Biochemist: Which surface of the target does the binder cover?

Structural biologist: The target is a bacterial HigB family toxin from a type II toxin-antitoxin system. The starting nanobody covers a face of its strands bearing tyrosines and basic side chains, and reaches its C-terminal end. All structures and binding changes here are a computational model's predictions, not observations.

Biochemist: These are the sequences, numbered sequentially with no antibody scheme.

Target: MRIISNRALVEFAQTHPQAQSVLQGWRQVIEKNSFANWAQLKKTFNSVDKVADLAVFDVGGNKYRIIAYIRFEKQILYIKAVLTHSEYDKGAWKS

Starting binder: QVQLQESGGGLVQPGGSLRLSCAASGSTSNFILMGWYRQTPGNQRELVATIFSDGYIEYADSLKGRFTISRENAENTVYLQMNSLKPEDTAIYYCKYVPFGRRSDDADYWGQGTQVTVSS

Structure prediction before any mutation:
Amino acid sequence: MRIISNRALVEFAQTHPQAQSVLQGWRQVIEKNSFANWAQLKKTFNSVDKVADLAVFDVGGNKYRIIAYIRFEKQILYIKAVLTHSEYDKGAWKS
Amino acid sequence: QVQLQESGGGLVQPGGSLRLSCAASGSTSNFILMGWYRQTPGNQRELVATIFSDGYIEYADSLKGRFTISRENAENTVYLQMNSLKPEDTAIYYCKYVPFGRRSDDADYWGQGTQVTVSS
């Protein structure tokens, strides 16, 4: 599955260097796999949540959230936001 | 902050055409998608078309082939070309802008809406 864009991960890691290995690990798993649907995604990402039309990934042992649009038919994932746990709890990332 | 200005709505006969435009201004350097939604009284807003930052386009299935979304990169403007208009297309059309969220307070933006009326 292709990620648009890796820039979101790189920029977050610039201000949160401790997140870099976790975010790149997440990226590699997404890019190595073809998830046909939500059920297949959830088999690999057991804690992923569906919130409206968004996927919410819990990464780094609940330290970080990746908010994304997923288009399974296109095998594309669009990163909307990369947040700390506290930023996610504020909820402004919801439309 | 992002401000959205829709234009191009109006009254048109069945079978006619309209072109809507939406200009985004303000802090527009990073976005995920822009798009068009429509709403009739008493109903929720429904998807018409979206265009992602990479140029990927998505249409509502029922509108495929009649409506075309496009984007002008230099001006942060999206267009909706609406052809073969039907009375069922009568609605308020809203522009949506989804920013890349670097902070918890980055929300989606909506225009004020432009009325499209299709009647004989």

Each round changes the best binder so far, the parent sequence. What happens in round 1, with I32Q and V98I?

Structural biologist: The pair is predicted to weaken binding sharply. Binder Ile32, in CDR1, rests against target Tyr69, Tyr78 and Lys80, while Val98, in CDR3, grazes Tyr69 and Lys80. A polar glutamine may suit that aromatic patch poorly, but the variant cannot be placed reliably, so its contacts are unknown.

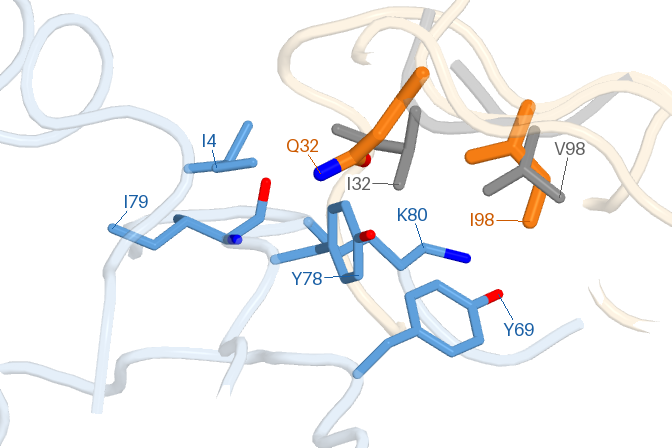
I32Q and V98I overlaid on the parent's pose near target Tyr69, Tyr78 and Lys80, with old side chains gray, new ones orange and target residues blue. Throughout, dashed lines are the polar contacts of just the one model drawn; a bond that most other predictions lack is treated as absent in the text.

Biochemist: Round 2 stays with the starting parent and makes G101D and D106S?

Structural biologist: That scores below the parent. In CDR3, Gly101 has no stable contact and Asp106 only brushes target Ala92. With no dependable model of the variant either, contacts don't explain the drop.

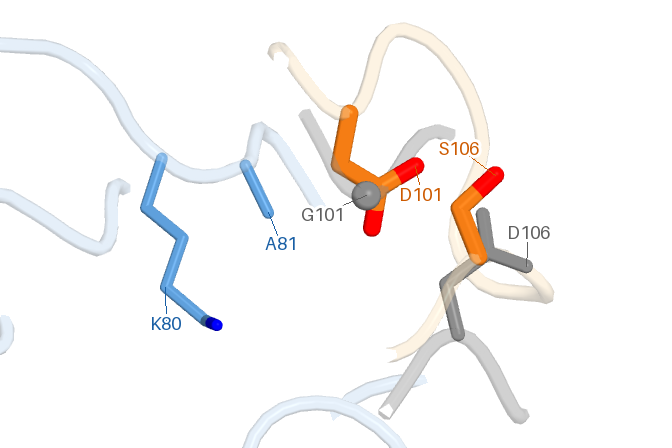
G101D and D106S, shown with target Lys80 and Ala81.

Biochemist: What about Y56V with V98L in round 3?

Structural biologist: They are predicted to impair binding severely. Binder Tyr56, in CDR2, lies against target Arg71 and Lys74, and aromatic rings suit such long, positive side chains. Valine probably cannot replace that surface, though leucine at the lightly touching position 98 could also matter. No clear binding mode emerges.

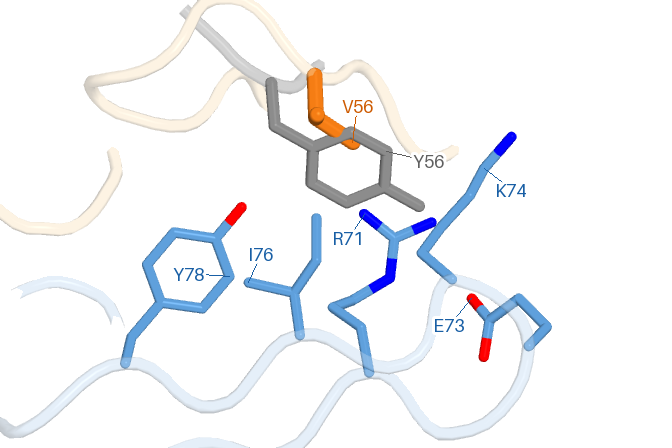
Y56V beside target Arg71, Glu73 and Lys74.

Biochemist: And round 4, P99Y with D108L?

Structural biologist: It scores far below the parent. In CDR3, Pro99 makes no lasting contact, but Asp108 forms a salt bridge with target Lys80 and leans on Ser95. Leucine cannot pair with a charge, a plausible cause, although the variant's position is uncertain and the tyrosine may contribute.

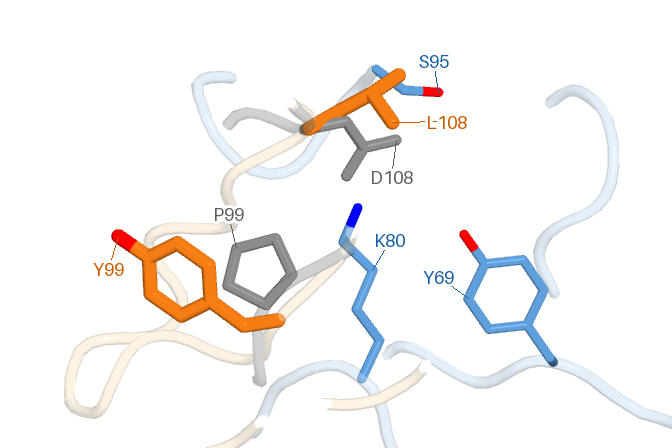
D108L and P99Y superposed on the parent's pose, with target Tyr69, Lys80 and Ser95.

Biochemist: How do I32F and Y56R fare in round 5?

Structural biologist: They are predicted to weaken binding greatly, and no trustworthy complex results. Phenylalanine may not fit where binder Ile32 meets the target's tyrosines, while arginine replaces Tyr56 with a positive charge beside target Arg71 and Lys74. Either could be responsible.

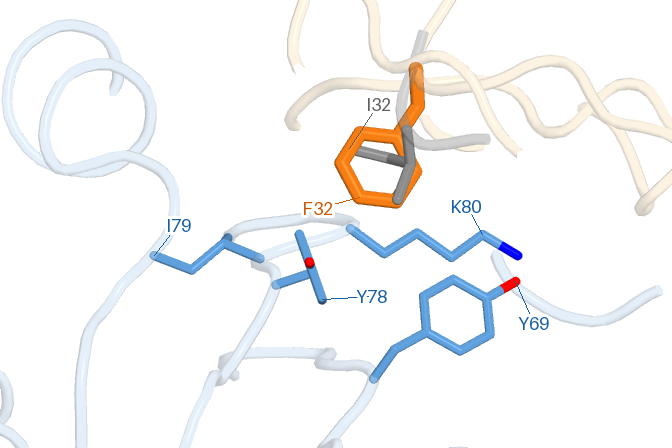
I32F near target Tyr69, Tyr78 and Lys80.

Biochemist: Round 6 combines V98P and S104Y.

Structural biologist: This variant scores far below the parent. Binder Ser104, in CDR3, has a backbone hydrogen bond to the backbone of target Trp93. Tyrosine's bulk, or proline's constraint at the marginal position 98, could reshape the loop, but there is no reliable structure to check.

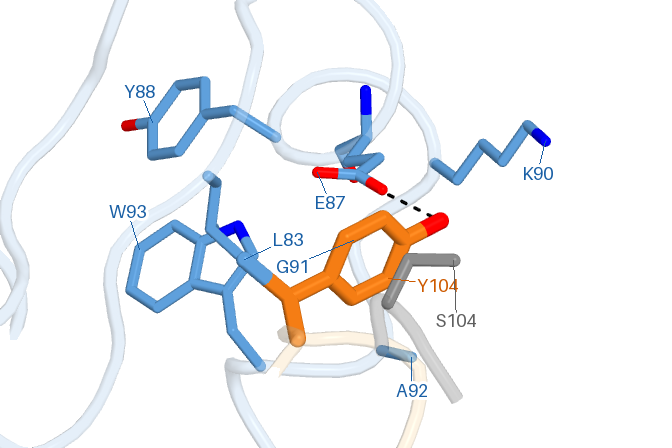
S104Y with target Glu87, Lys90, Ala92 and Trp93.

Biochemist: What does round 7 give, with L33F and G101D?

Structural biologist: The combination is predicted to impair binding. Binder Leu33, in CDR1, sits against target Tyr69, and a ring may fit differently there. Aspartate again replaces the noncontacting Gly101, perhaps restricting the loop. The variant's placement remains unresolved.

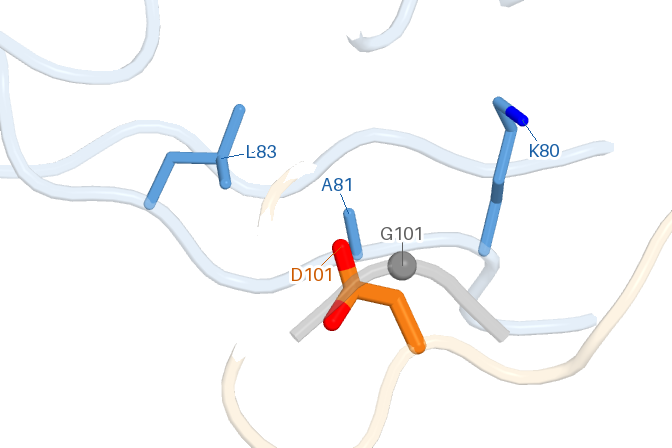
G101D near target Lys80, Ala81 and Leu83.

Biochemist: And K96H with G101S, in round 8?

Structural biologist: It scores below the parent. Binder Lys96, at the base of CDR3, only skims target Ser95, and the variant has no settled pose, so contacts offer little explanation. Glycine's flexibility at 101 might matter, but that change is never made alone.

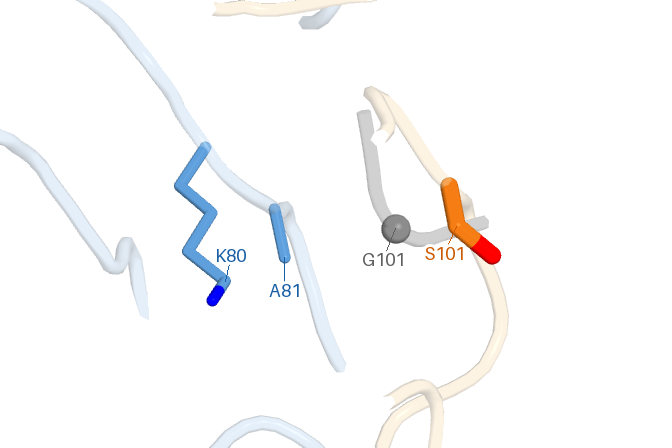
G101S overlaid on the parent's pose by target Lys80 and Ala81.

Biochemist: Round 9 brings L33Q and F52V.

Structural biologist: Together they are predicted to weaken binding. Binder Phe52, in CDR2, nestles against target Tyr69, Arg71 and Tyr78, and Leu33 also covers Tyr69. A smaller valine and a polar glutamine would presumably give up nonpolar contact, though the model cannot position them confidently.

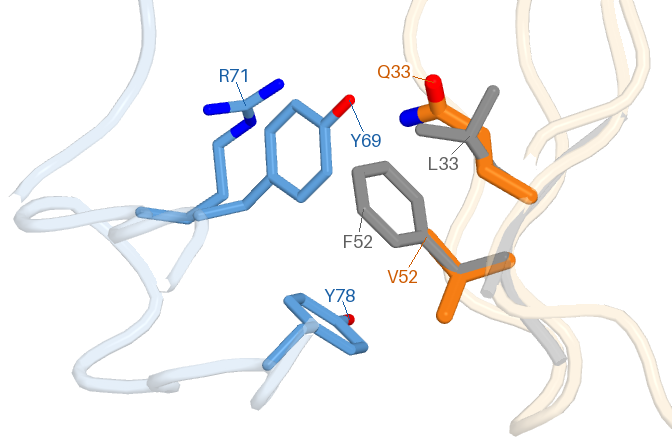
F52V and L33Q superposed on the parent's pose at target Tyr69, Arg71 and Tyr78.

Biochemist: What about swapping the residue types there in round 10, with L33F and F52L?

Structural biologist: The swap scores below the parent and yields no convincing complex. Both binder side chains stay hydrophobic, which suggests that their shapes also matter around target Tyr69.

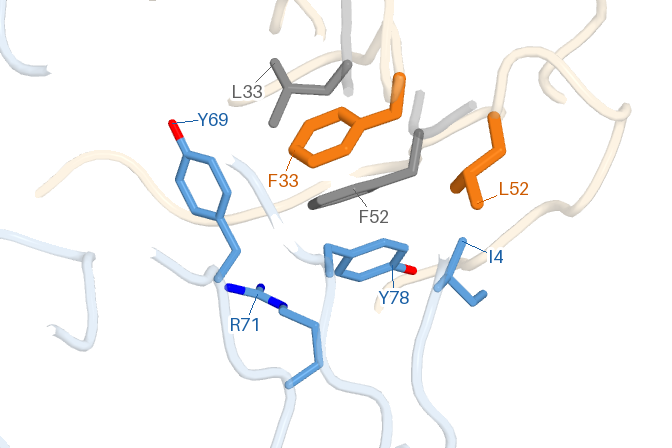
F52L and L33F with target Ile4, Tyr69, Arg71 and Tyr78.

Biochemist: How about V98Y and G101E in round 11?

Structural biologist: They are predicted to impair binding, again without a dependable pose. Binder Val98 hardly meets target Tyr69 and Lys80, and Gly101 has no persistent partner. Both replacements are bulkier and might distort CDR3, but the contacts don't settle it.

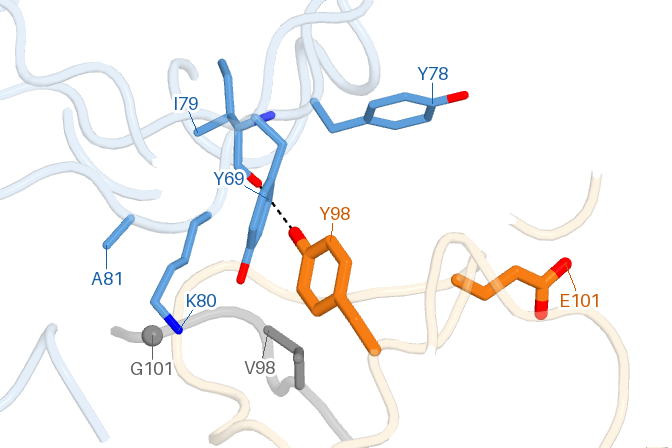
V98Y and G101E near target Tyr69, Tyr78, Lys80 and Ala81.

Biochemist: Round 12 makes F52Y and E58D.

Structural biologist: That scores below the parent. Binder Glu58, in CDR2, forms a salt bridge with target Arg71, despite the like charge of target Glu73 nearby. Aspartate may be too short, or tyrosine's hydroxyl awkward where Phe52 meets the target's rings. The variant's geometry is too uncertain to say.

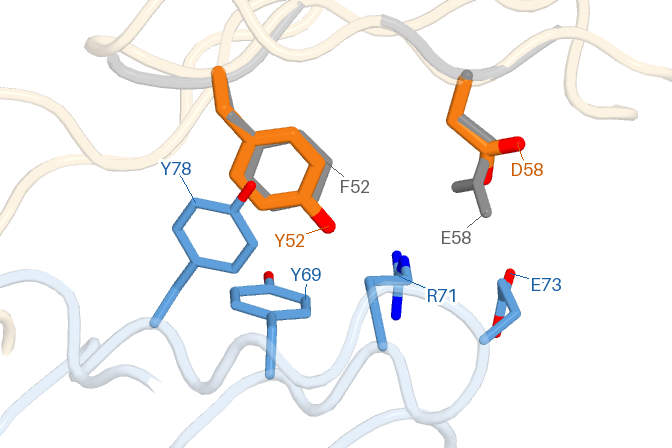
F52Y and E58D overlaid on the parent's pose, with target Tyr69, Arg71, Glu73 and Tyr78.

Biochemist: And round 13, R102V with R103G?

Structural biologist: The pair is predicted to strengthen binding and becomes the parent sequence. Neither CDR3 arginine holds a stable contact. Val102, by contrast, settles against Ala8, Glu11 and Phe12 on a target helix, and Gly103 makes a main-chain hydrogen bond with the main chain of target Val82. Compact, uncharged residues probably let the loop lie closer, though the credit cannot be divided.

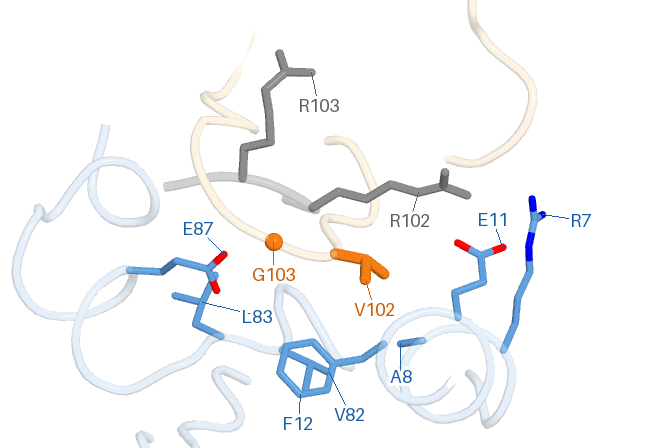
R102V and R103G with target Ala8, Glu11, Phe12 and Val82.

Biochemist: On that parent, round 14 adds D106E and A107P.

Structural biologist: It scores above the parent, and both changes carry forward. Glu106 just brushes target Lys80, as Asp106 does in this parent, and Pro107 loses alanine's faint contact with target Ala92 and Ser95. Elsewhere, the backbone of binder Ser29 gains a hydrogen bond to target Arg7, and binder Phe100 comes against Lys80 as Val98 loses its hold there. The benefit may be indirect, perhaps through loop shape.

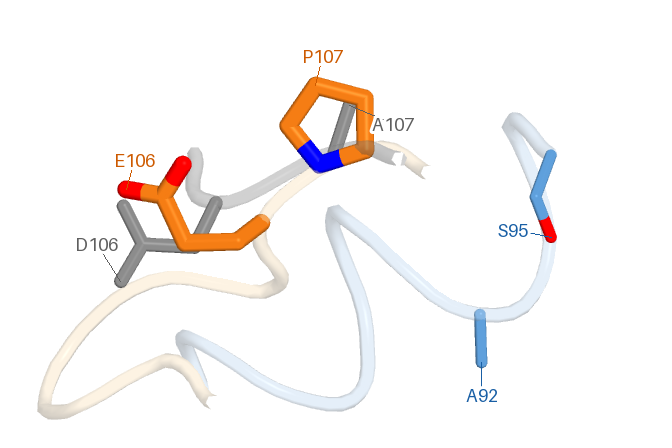
D106E and A107P near target Ala92 and Ser95.

Biochemist: What comes of F100W and G103E in round 15?

Structural biologist: The variant scores about level with the parent, which stays. Trp100 keeps phenylalanine's contacts with target Arg7, Ala8 and Lys80 and adds Glu11, while binder Val102 trades Glu11 for Val82. Glu103 retains the backbone bond to target Val82, touches Phe12, Thr15 and His16, and hydrogen bonds to Thr15. It also approaches the negative target Glu87, which may offset those gains.

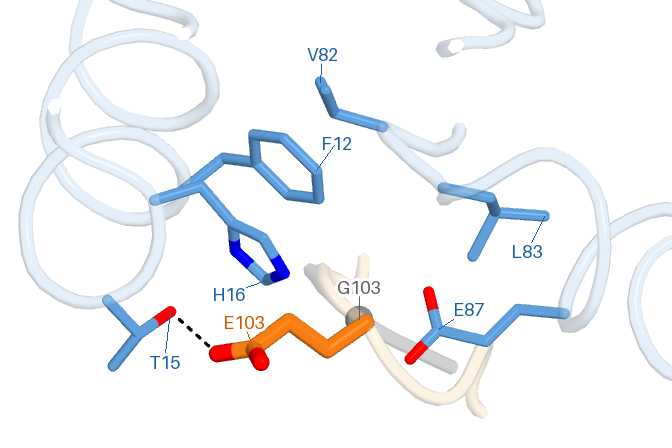
G103E among target Phe12, Thr15, His16, Val82 and Glu87.

Biochemist: And F52W with G103K in round 16?

Structural biologist: They are predicted to impair binding heavily, leaving no credible pose. In this parent, binder Phe52 rests on target Tyr78 and Gly103 bonds to the Val82 backbone. Tryptophan may be too large. Position 103 accommodates glutamate in round 15, so merely adding a side chain seems an unlikely cause, though lysine itself could be unsuitable.

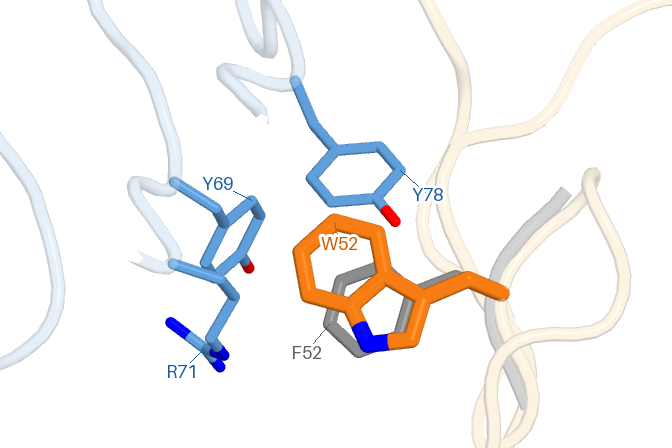
F52W superposed on the parent's pose beside target Tyr69, Arg71 and Tyr78.

Biochemist: Round 17 makes P99G and F100E.

Structural biologist: These are predicted to improve binding and are kept. Gly99, like the proline, only grazes target Lys80. Glu100 gives up phenylalanine's contact with Lys80, still touches Ala8 and forms a salt bridge with target Arg7, although target Glu11 is close. Binder Ser29 loses its bond to Arg7, but Val98 regains Lys80 and Asp105 gains hydrogen bonds to the backbone of target Gly91 and Ala92. Charge pairing and a more flexible loop may both contribute.

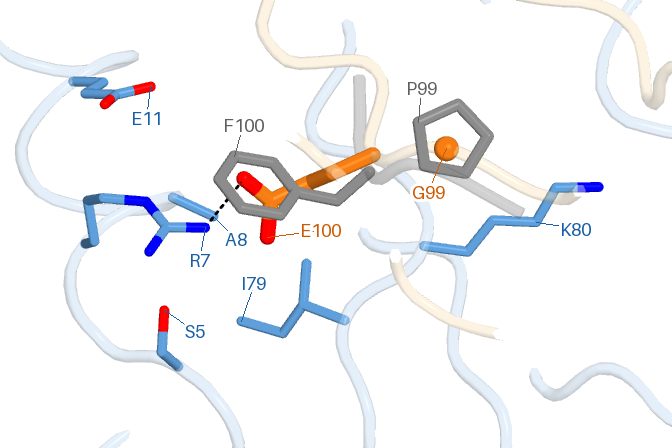
F100E and P99G with target Arg7, Ala8, Glu11 and Lys80.

Biochemist: Which design comes out best overall?

Structural biologist: The one carrying P99G, F100E, R102V, R103G, D106E and A107P, all in CDR3. It scores far above the start, with a confidently modelled interface.

Final binder: QVQLQESGGGLVQPGGSLRLSCAASGSTSNFILMGWYRQTPGNQRELVATIFSDGYIEYADSLKGRFTISRENAENTVYLQMNSLKPEDTAIYYCKYVGEGVGSDEPDYWGQGTQVTVSS

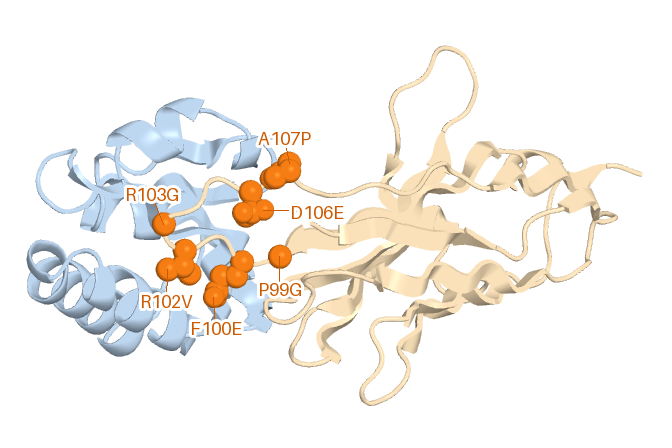
The final complex, with the target pale blue, the binder pale orange and side chains that differ from the start as orange spheres.

Biochemist: So what does this target want from a binder?

Structural biologist: The predictions favor nonpolar side chains of the right shape over target Tyr69, Tyr78 and Lys80, supplied by binder Ile32, Leu33, Phe52 and Val98. Binder Asp54 hydrogen bonds to Tyr78, and the aromatic Tyr56 lies along Arg71 and Lys74 while hydrogen bonding to Glu73. The target's positive charges suit acidic partners, with binder Glu58 on Arg7­1, Glu100 on Arg7 and Asp108 on Lys80.

They also favor a close-lying CDR3. Binder Gly101 bonds backbone to backbone with target Lys80 and Val82, as Gly103 does with Val82. A compact hydrophobic Val102 meets the helix at Ala8 and Phe12, Asp105 bonds to the target backbone from Gly91 to Trp93, and Pro107 ends up against Ala92.

Since every change comes paired, the cautions for individual positions are inferences. The predictions argue against keeping arginines at both 102 and 103, replacing Gly101, stripping the charge from Asp108, or altering the size or polarity of binder residues 32, 33, 52, 56 and 98.